Interviewer: The target is an Hsp20/alpha crystallin family protein from Candidatus Uhrbacteria bacterium: MGTSPFTFPSFPATVLNPESLTIPVQEPAQWFEEASEGELAVDVYETTEAFVIQTAMGGVRPNDLSIAIHRDLLTIRGERRPNTPDADASYLTRECYWGRFSRSMLLPEPVDVPHATADLSYGILTIRLPKLVEQTVITITDATPADSTTILG

The starting minibinder is: MSEEEEIVEALFDRFDIPEEHRAIIRRFQRTDALYRRLNRSDEPGSNQRAERRFVEWLRENGIELSGPDLEILGALLNLIMYSQKKLRRR

Computed backbone of the complex, before any changes:
Amino acid sequence: MGTSPFTFPSFPATVLNPESLTIPVQEPAQWFEEASEGELAVDVYETTEAFVIQTAMGGVRPNDLSIAIHRDLLTIRGERRPNTPDADASYLTRECYWGRFSRSMLLPEPVDVPHATADLSYGILTIRLPKLVEQTVITITDATPADSTTILG
Amino acid sequence: MSEEEEIVEALFDRFDIPEEHRAIIRRFQRTDALYRRLNRSDEPGSNQRAERRFVEWLRENGIELSGPDLEILGALLNLIMYSQKKLRRR
């Protein structure tokens, strides 16, 4: 079956040794060529209380961005679009990435979907997914007042 | 079975992965040298690179998956690597 479209020679990326037989290139031209079905680059980190996803959203309109969580599969989907050029426009250079992108991920623990948040600030999307708290409670019922009081019966 | 293999099987069970797909993942993990190196690497992006290698490996081996199945299995592979690397750091 046909060659991958990824064979476009737009990435002279320098990589370290054999582990890099396939190179994750961040250069615009390769991304542009590959990203007609592109994989969205994300950072994901975990805290004690939440999973946090951060990703760049330059040129992504709110109406072209969706975030969904279904059965622990989180999917970010969207399309990066340029402004409409003039009818008589002729490109001298066209190197920015434009096109559809997506990223799906599974999370190591269930999340509290009703309390999930997503914020866009300075073109950075930040998704915060609180971890789901189990129903089992091991909380001590009452705190002794600051003055310790011994109760005998 | 090793703790790292137990993690894989537990994730297969948690996400209700069909046996046919479990076999594909196990074969990839056992046979692909680049994957095994990336799974031992702490470099940023190594898990993402392994996902891309998985897609290439599927093509090289004539394995066709629906779009949704590929999406799930790629995400699962990333989670497997995260979990196994986390275990190794304990």

Designer: Every structure and outcome here is predicted, and none comes from measurement.

Interviewer: The first step makes S46A and Q48L in the binder's fourth helix. Ser46 has no steady target contact; Gln48 rests against target Glu39. True or false: the pair boosts predicted affinity.

Designer: True, it goes up, and both enter the parent sequence, the best design so far. Leu48 meets target Glu39 and Ala41, while Ala46 stays free. Added nonpolar contact may help, though neither replacement is tested alone.

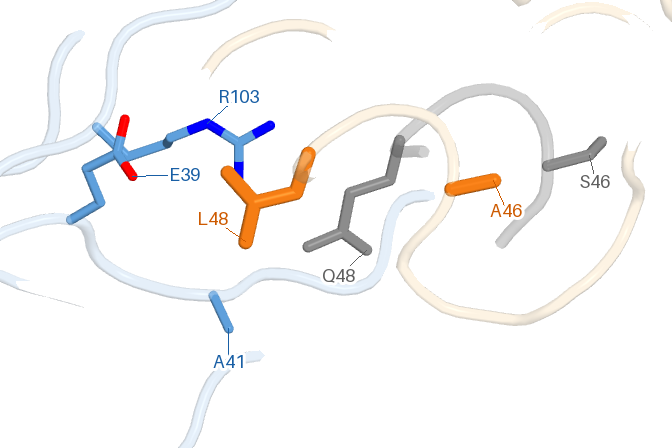
Q48L and S46A, with old side chains gray, new ones orange, and target Glu39, Ala41 and Arg103 blue. Throughout, dashed lines are the polar contacts of just the one model drawn; only those that persist from model to model count as bonds in the text.

Interviewer: In that helix, Arg49 has no steady partner, while Glu51 sits near target Glu39 and forms a salt bridge with target Arg103. Claim: R49N with E51Q binds better than the parent sequence.

Designer: I disagree; predicted binding is far worse, with no reliable placement of the binder. Neutralizing Glu51 may cost the bridge, but R49N could also contribute.

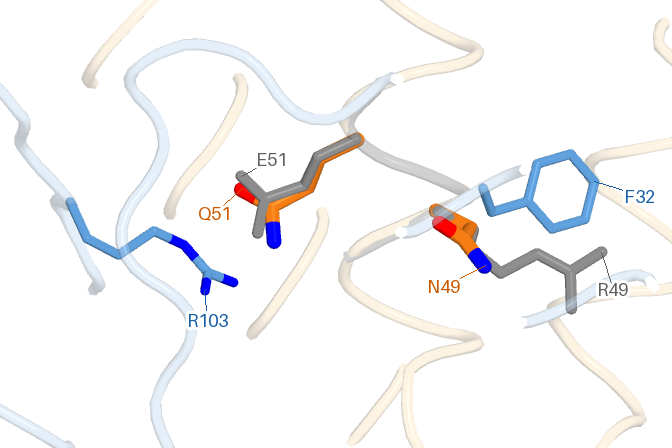
E51Q and R49N overlaid on the parent's pose, with target Phe32 and Arg103.

Interviewer: Binder Ser83, in the fifth helix, makes no lasting contact. Would S83E make the binder better?

Designer: Probably, yes, so it joins the parent sequence. The binder shifts and Glu83 grazes target Pro108, too little contact to explain the gain.

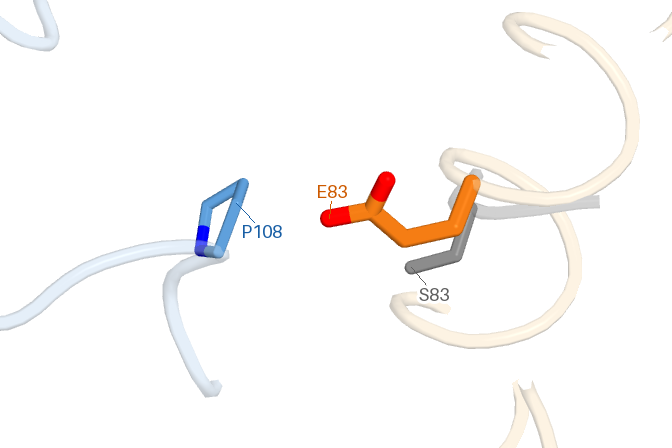
S83E beside target Pro108.

Interviewer: Binder Arg59, in the fourth helix, has no steady partner; Ile72, in the fifth, brushes target Leu73 and Leu106. Would R59A with I72L bind better or worse?

Designer: Far worse than the parent sequence, by prediction. The binder sits differently, with Leu72 against target His70 and Ala59 unengaged. This step cannot separate their effects.

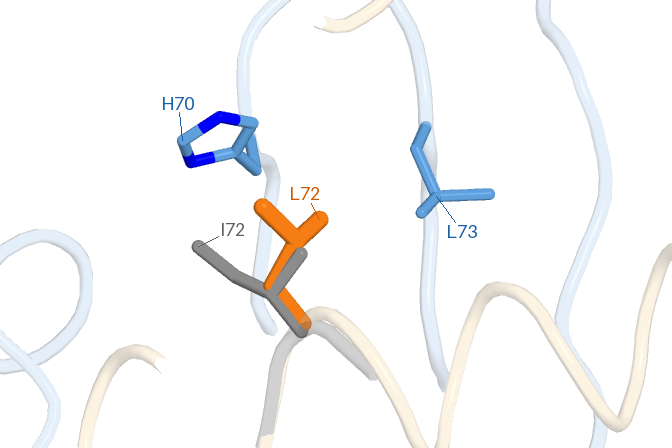
I72L with target His70 and Leu73, the old binder overlaid on the new pose.

Interviewer: Is the binder improved by I72L alone, at that light contact with target Leu73 and Leu106?

Designer: It appears not; modelled binding worsens sharply, and no dependable arrangement emerges. This replacement is harmful by itself. Both residues are equally large and nonpolar, so isoleucine's branching probably matters.

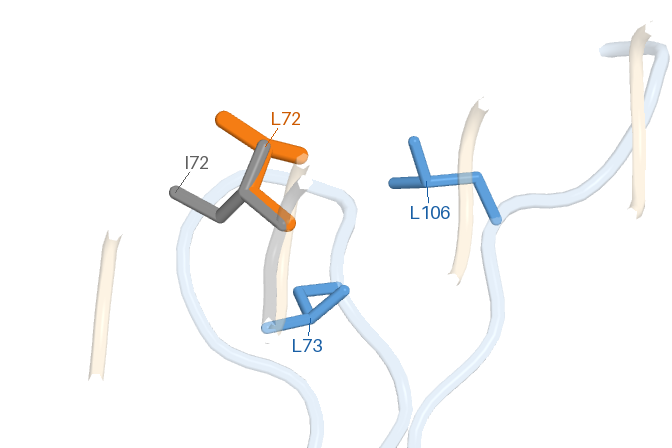
I72L overlaid on the parent's pose, with target Leu73 and Leu106.

Interviewer: Binder Leu48 lies against target Glu39 and Ala41. True or false: L48D boosts affinity.

Designer: False; predicted affinity drops steeply. Asp48 sits near the like charge of target Glu39 and pairs with target Arg103, which loses its bridge to binder Glu51. Repulsion and competition plausibly replace a useful nonpolar contact.

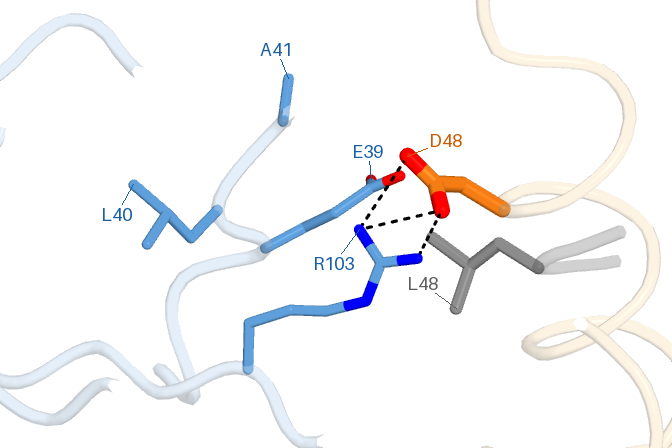
L48D with target Glu39, Leu40, Ala41 and Arg103.

Interviewer: Binder Glu51 bridges to target Arg103. Claim: E51V gives a better binder.

Designer: I disagree; it is predicted to bind far worse, and its position is uncertain. Both variants that remove this charge fare badly, suggesting that the bridge is an anchor.

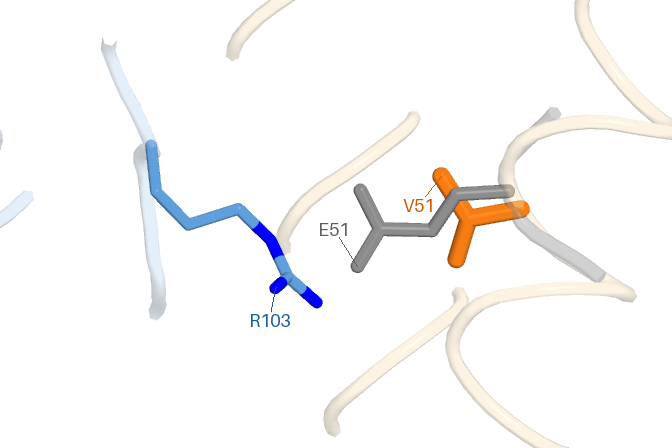
E51V overlaid on the parent's pose, with target Arg103.

Interviewer: Phe15, in the binder's first helix, contacts target Asp72 and Leu106. Would F15E make the binder better?

Designer: Probably not; it looks far worse, with no convincing docking. Glutamate would presumably give up nonpolar contact with that leucine and repel the aspartate.

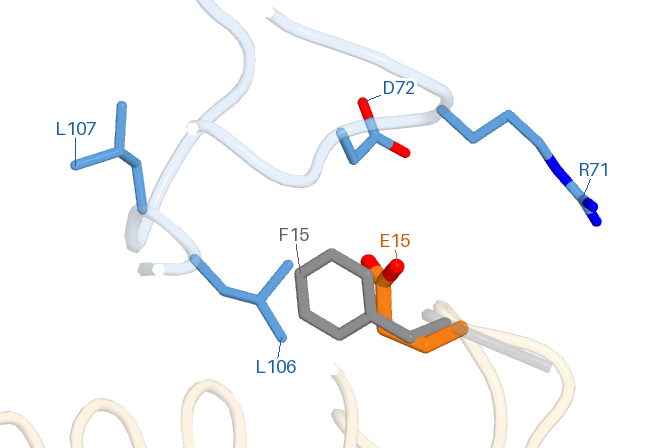
F15E overlaid on the parent's pose, with target Arg71, Asp72, Leu106 and Leu107.

Interviewer: Leu79, in the binder's fifth helix, nestles against target loop residues Leu106, Leu107 and Pro108. Would L79Y bind better or worse?

Designer: Far worse, in the prediction, and the binder finds no clear seat. Tyrosine may be too bulky or polar for this nonpolar patch.

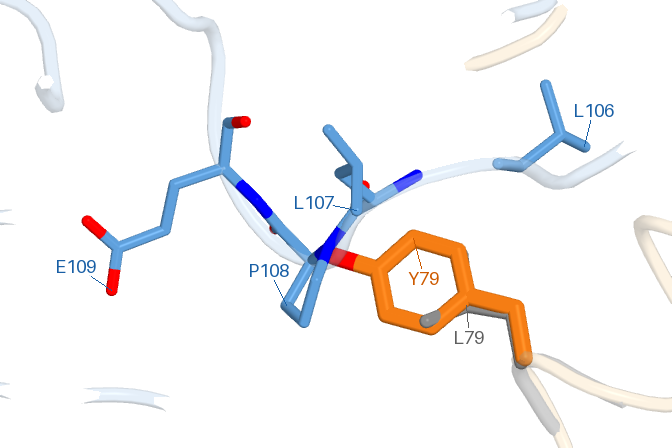
L79Y overlaid on the parent's pose, with target Leu106 through Glu109.

Interviewer: Binder Ala10, in the first helix, has no steady contact; Asn78, in the fifth, skims target Arg103. Is the binder improved by A10S with N78S?

Designer: It appears so, and both enter the parent sequence. Ser10 remains unengaged and Ser78 still skims that arginine, so these contacts reveal neither the reason nor which replacement helps.

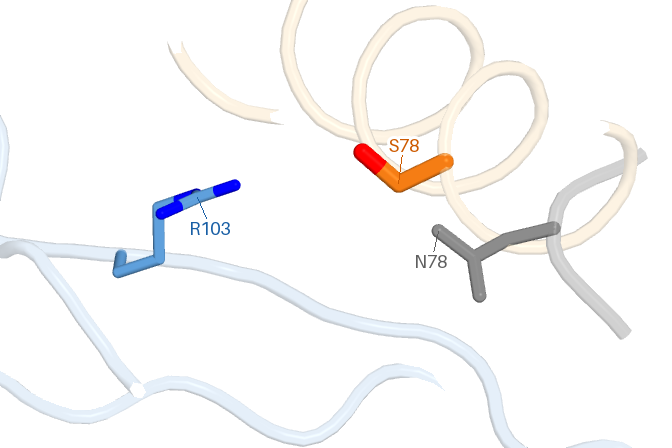
N78S beside target Arg103.

Interviewer: Binder Ser2 lies in a loop with no stable target contact. True or false: S2T boosts affinity.

Designer: False; computed affinity stays about level, so the parent sequence stands. Thr2 also lacks a partner, which may be why. Binder Ile72 loses its contact with target Leu73 at no evident cost.

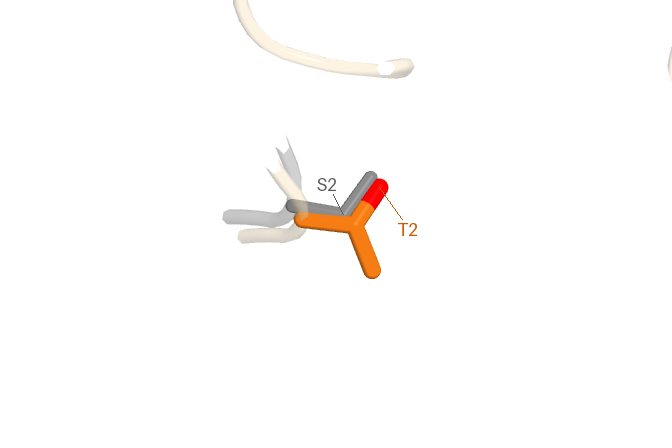
S2T, with no target residue near enough to draw.

Interviewer: Binder Glu4, in the first helix, also lacks a steady partner. Claim: E4D binds better than the parent sequence.

Designer: I disagree; the prediction is about equal, and it is not kept. The binder shifts, but Asp4 keeps the charge and stays off the interface, probably making length unimportant.

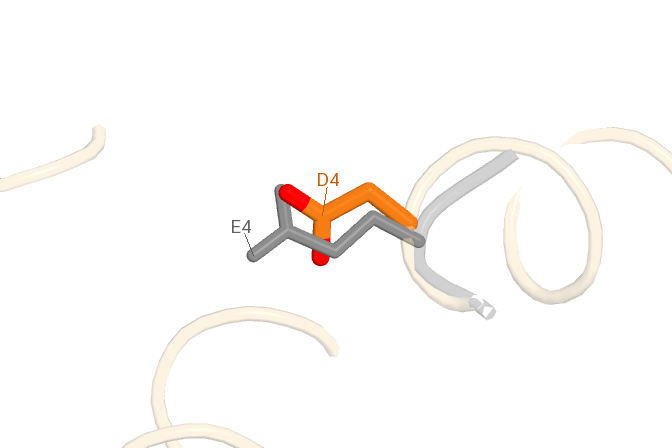
E4D, the old binder overlaid on the new pose, with no target residue near enough to draw.

Interviewer: Binder Arg14, in the first helix, hydrogen-bonds to the backbone of target Leu107 and Pro108 and leans on target Glu109. Would R14L make the binder better?

Designer: Probably not; it looks far worse and cannot be placed reliably. Leucine's side chain donates no hydrogen bonds, so a hold on the loop is likely lost.

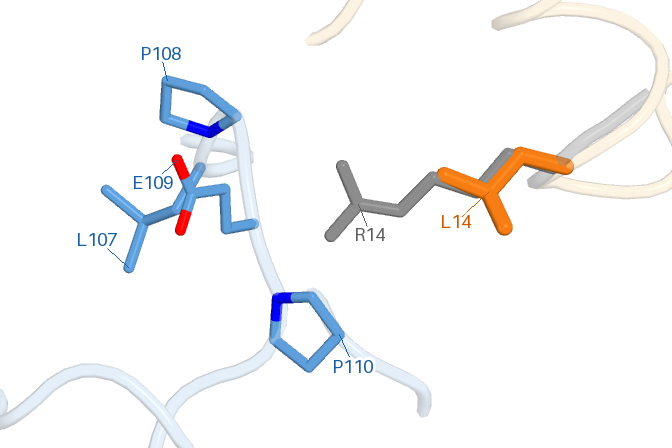
R14L overlaid on the parent's pose, with target Leu107 through Pro110.

Interviewer: Back to binder Leu79, against target Leu106, Leu107 and Pro108. Would L79Q bind better or worse?

Designer: Predicted binding is far worse. The binder shifts, Gln79 retains only target Pro108, and binder Tyr82 loses that proline. A polar amide seems poorly suited to this patch.

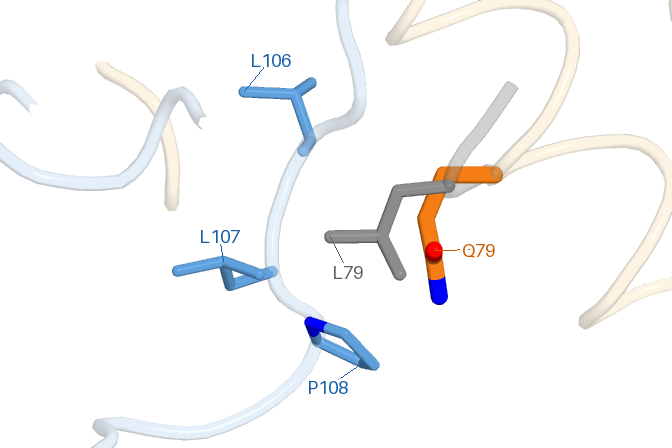
L79Q with target Leu106, Leu107 and Pro108.

Interviewer: Binder Phe15 meets target Asp72 and Leu106, while binder Arg59 has no steady partner. Is the binder improved by F15L with R59S?

Designer: It appears not; modelled binding worsens greatly. In a different pose, Leu15 contacts target Asp72 and Leu73 and makes a backbone hydrogen bond to target His70; Ser59 stays free. The ring may be needed to reach target Leu106, though R59S could share the blame.

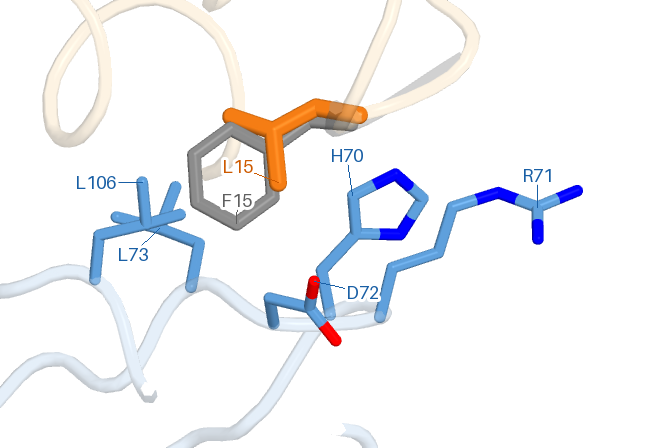
F15L with target His70 through Leu73 and Leu106, the old binder overlaid on the new pose.

Interviewer: In the binder's fifth helix, Leu79 covers target Leu106 through Pro108, and Lys86 forms a salt bridge with target Glu46. True or false: L79M with K86N boosts affinity.

Designer: False; expected affinity falls a long way. Met79 keeps the loop contacts, but Asn86 loses the bridge. As the binder shifts, its Tyr82 leaves target Pro108 and its Glu51 nears target Glu39. The lost charge, methionine's shape or both could be responsible.

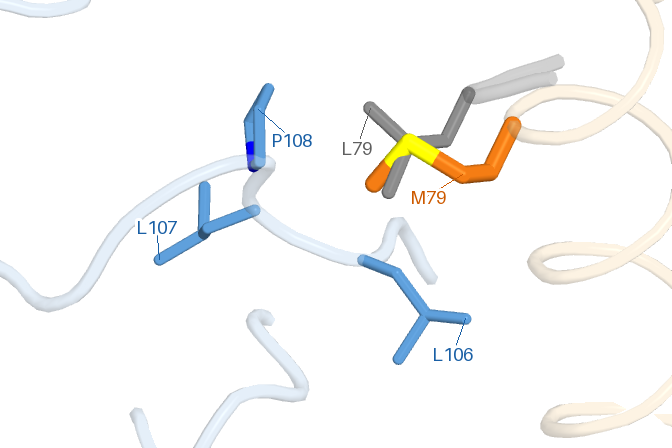
L79M with target Leu106, Leu107 and Pro108.

Interviewer: On that same helix, Leu76 touches target Leu106, and Lys86 pairs with target Glu46. Claim: L76F with K86R is a better binder.

Designer: I disagree; predicted binding is worse. Phe76 still meets target Leu106, and Arg86 bridges to target Glu46 and Glu109. But the binder shifts: its Arg14 loses the bond to target Leu107, its Phe15 leaves target Asp72, and its Ile72 leaves target Leu73. Either larger side chain might disturb the fit.

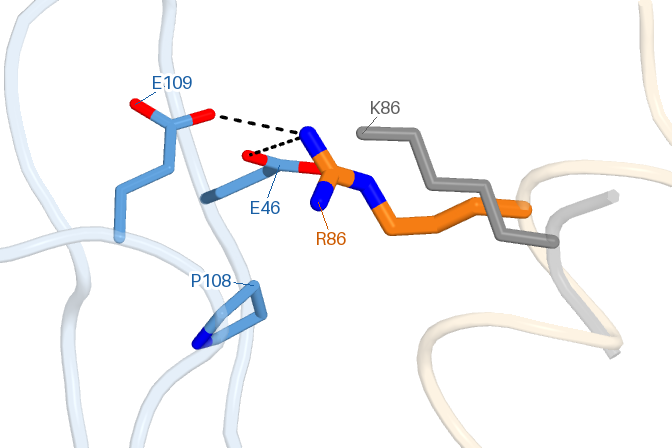
K86R with target Glu46, Pro108 and Glu109.

Interviewer: Which design comes out best overall?

Designer: The one carrying A10S, S46A, Q48L, N78S and S83E. It is predicted to bind far better than the start, with a confidently modelled interface: MSEEEEIVESLFDRFDIPEEHRAIIRRFQRTDALYRRLNRSDEPGANLRAERRFVEWLRENGIELSGPDLEILGALLSLIMYEQKKLRRR

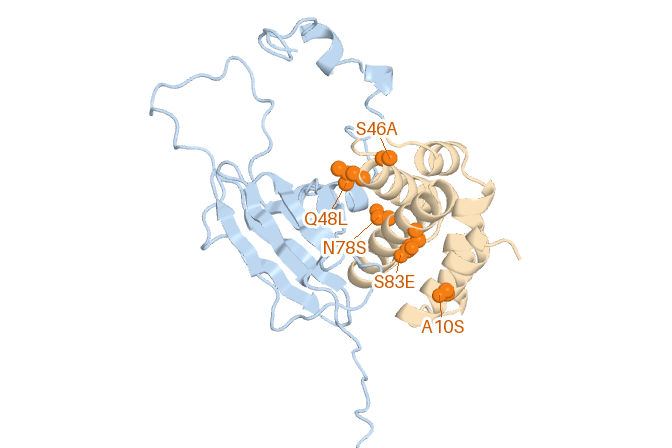
The final complex, with the target pale blue, the binder pale orange and side chains that differ from the start as orange spheres.

Interviewer: What does this target want from a binder?

Designer: The predictions favor closely fitted nonpolar side chains around target Leu73 and Met105 through Pro108. The binder supplies Phe15, Ile72, Ala75, Leu76 and Leu79, with Arg14 donating hydrogen bonds to the loop's backbone. Leucine also seems to suit binder position 48, beside target Ala41.

Around these, they favor complementary charges: binder Glu51 with target Arg103, and probably binder Lys86 with target Glu46. Binder Arg52 and Glu71 bridge to target Glu39 and Arg77 respectively, and binder Tyr82 hydrogen-bonds to target Glu46, though no step replaces them.

On the binder, the predictions argue against acids at 15 or 48, a neutral residue at 51, leucine at 14 or 72, and tyrosine or glutamine at 79. An extra salt bridge is no assurance of a gain when existing contacts slip.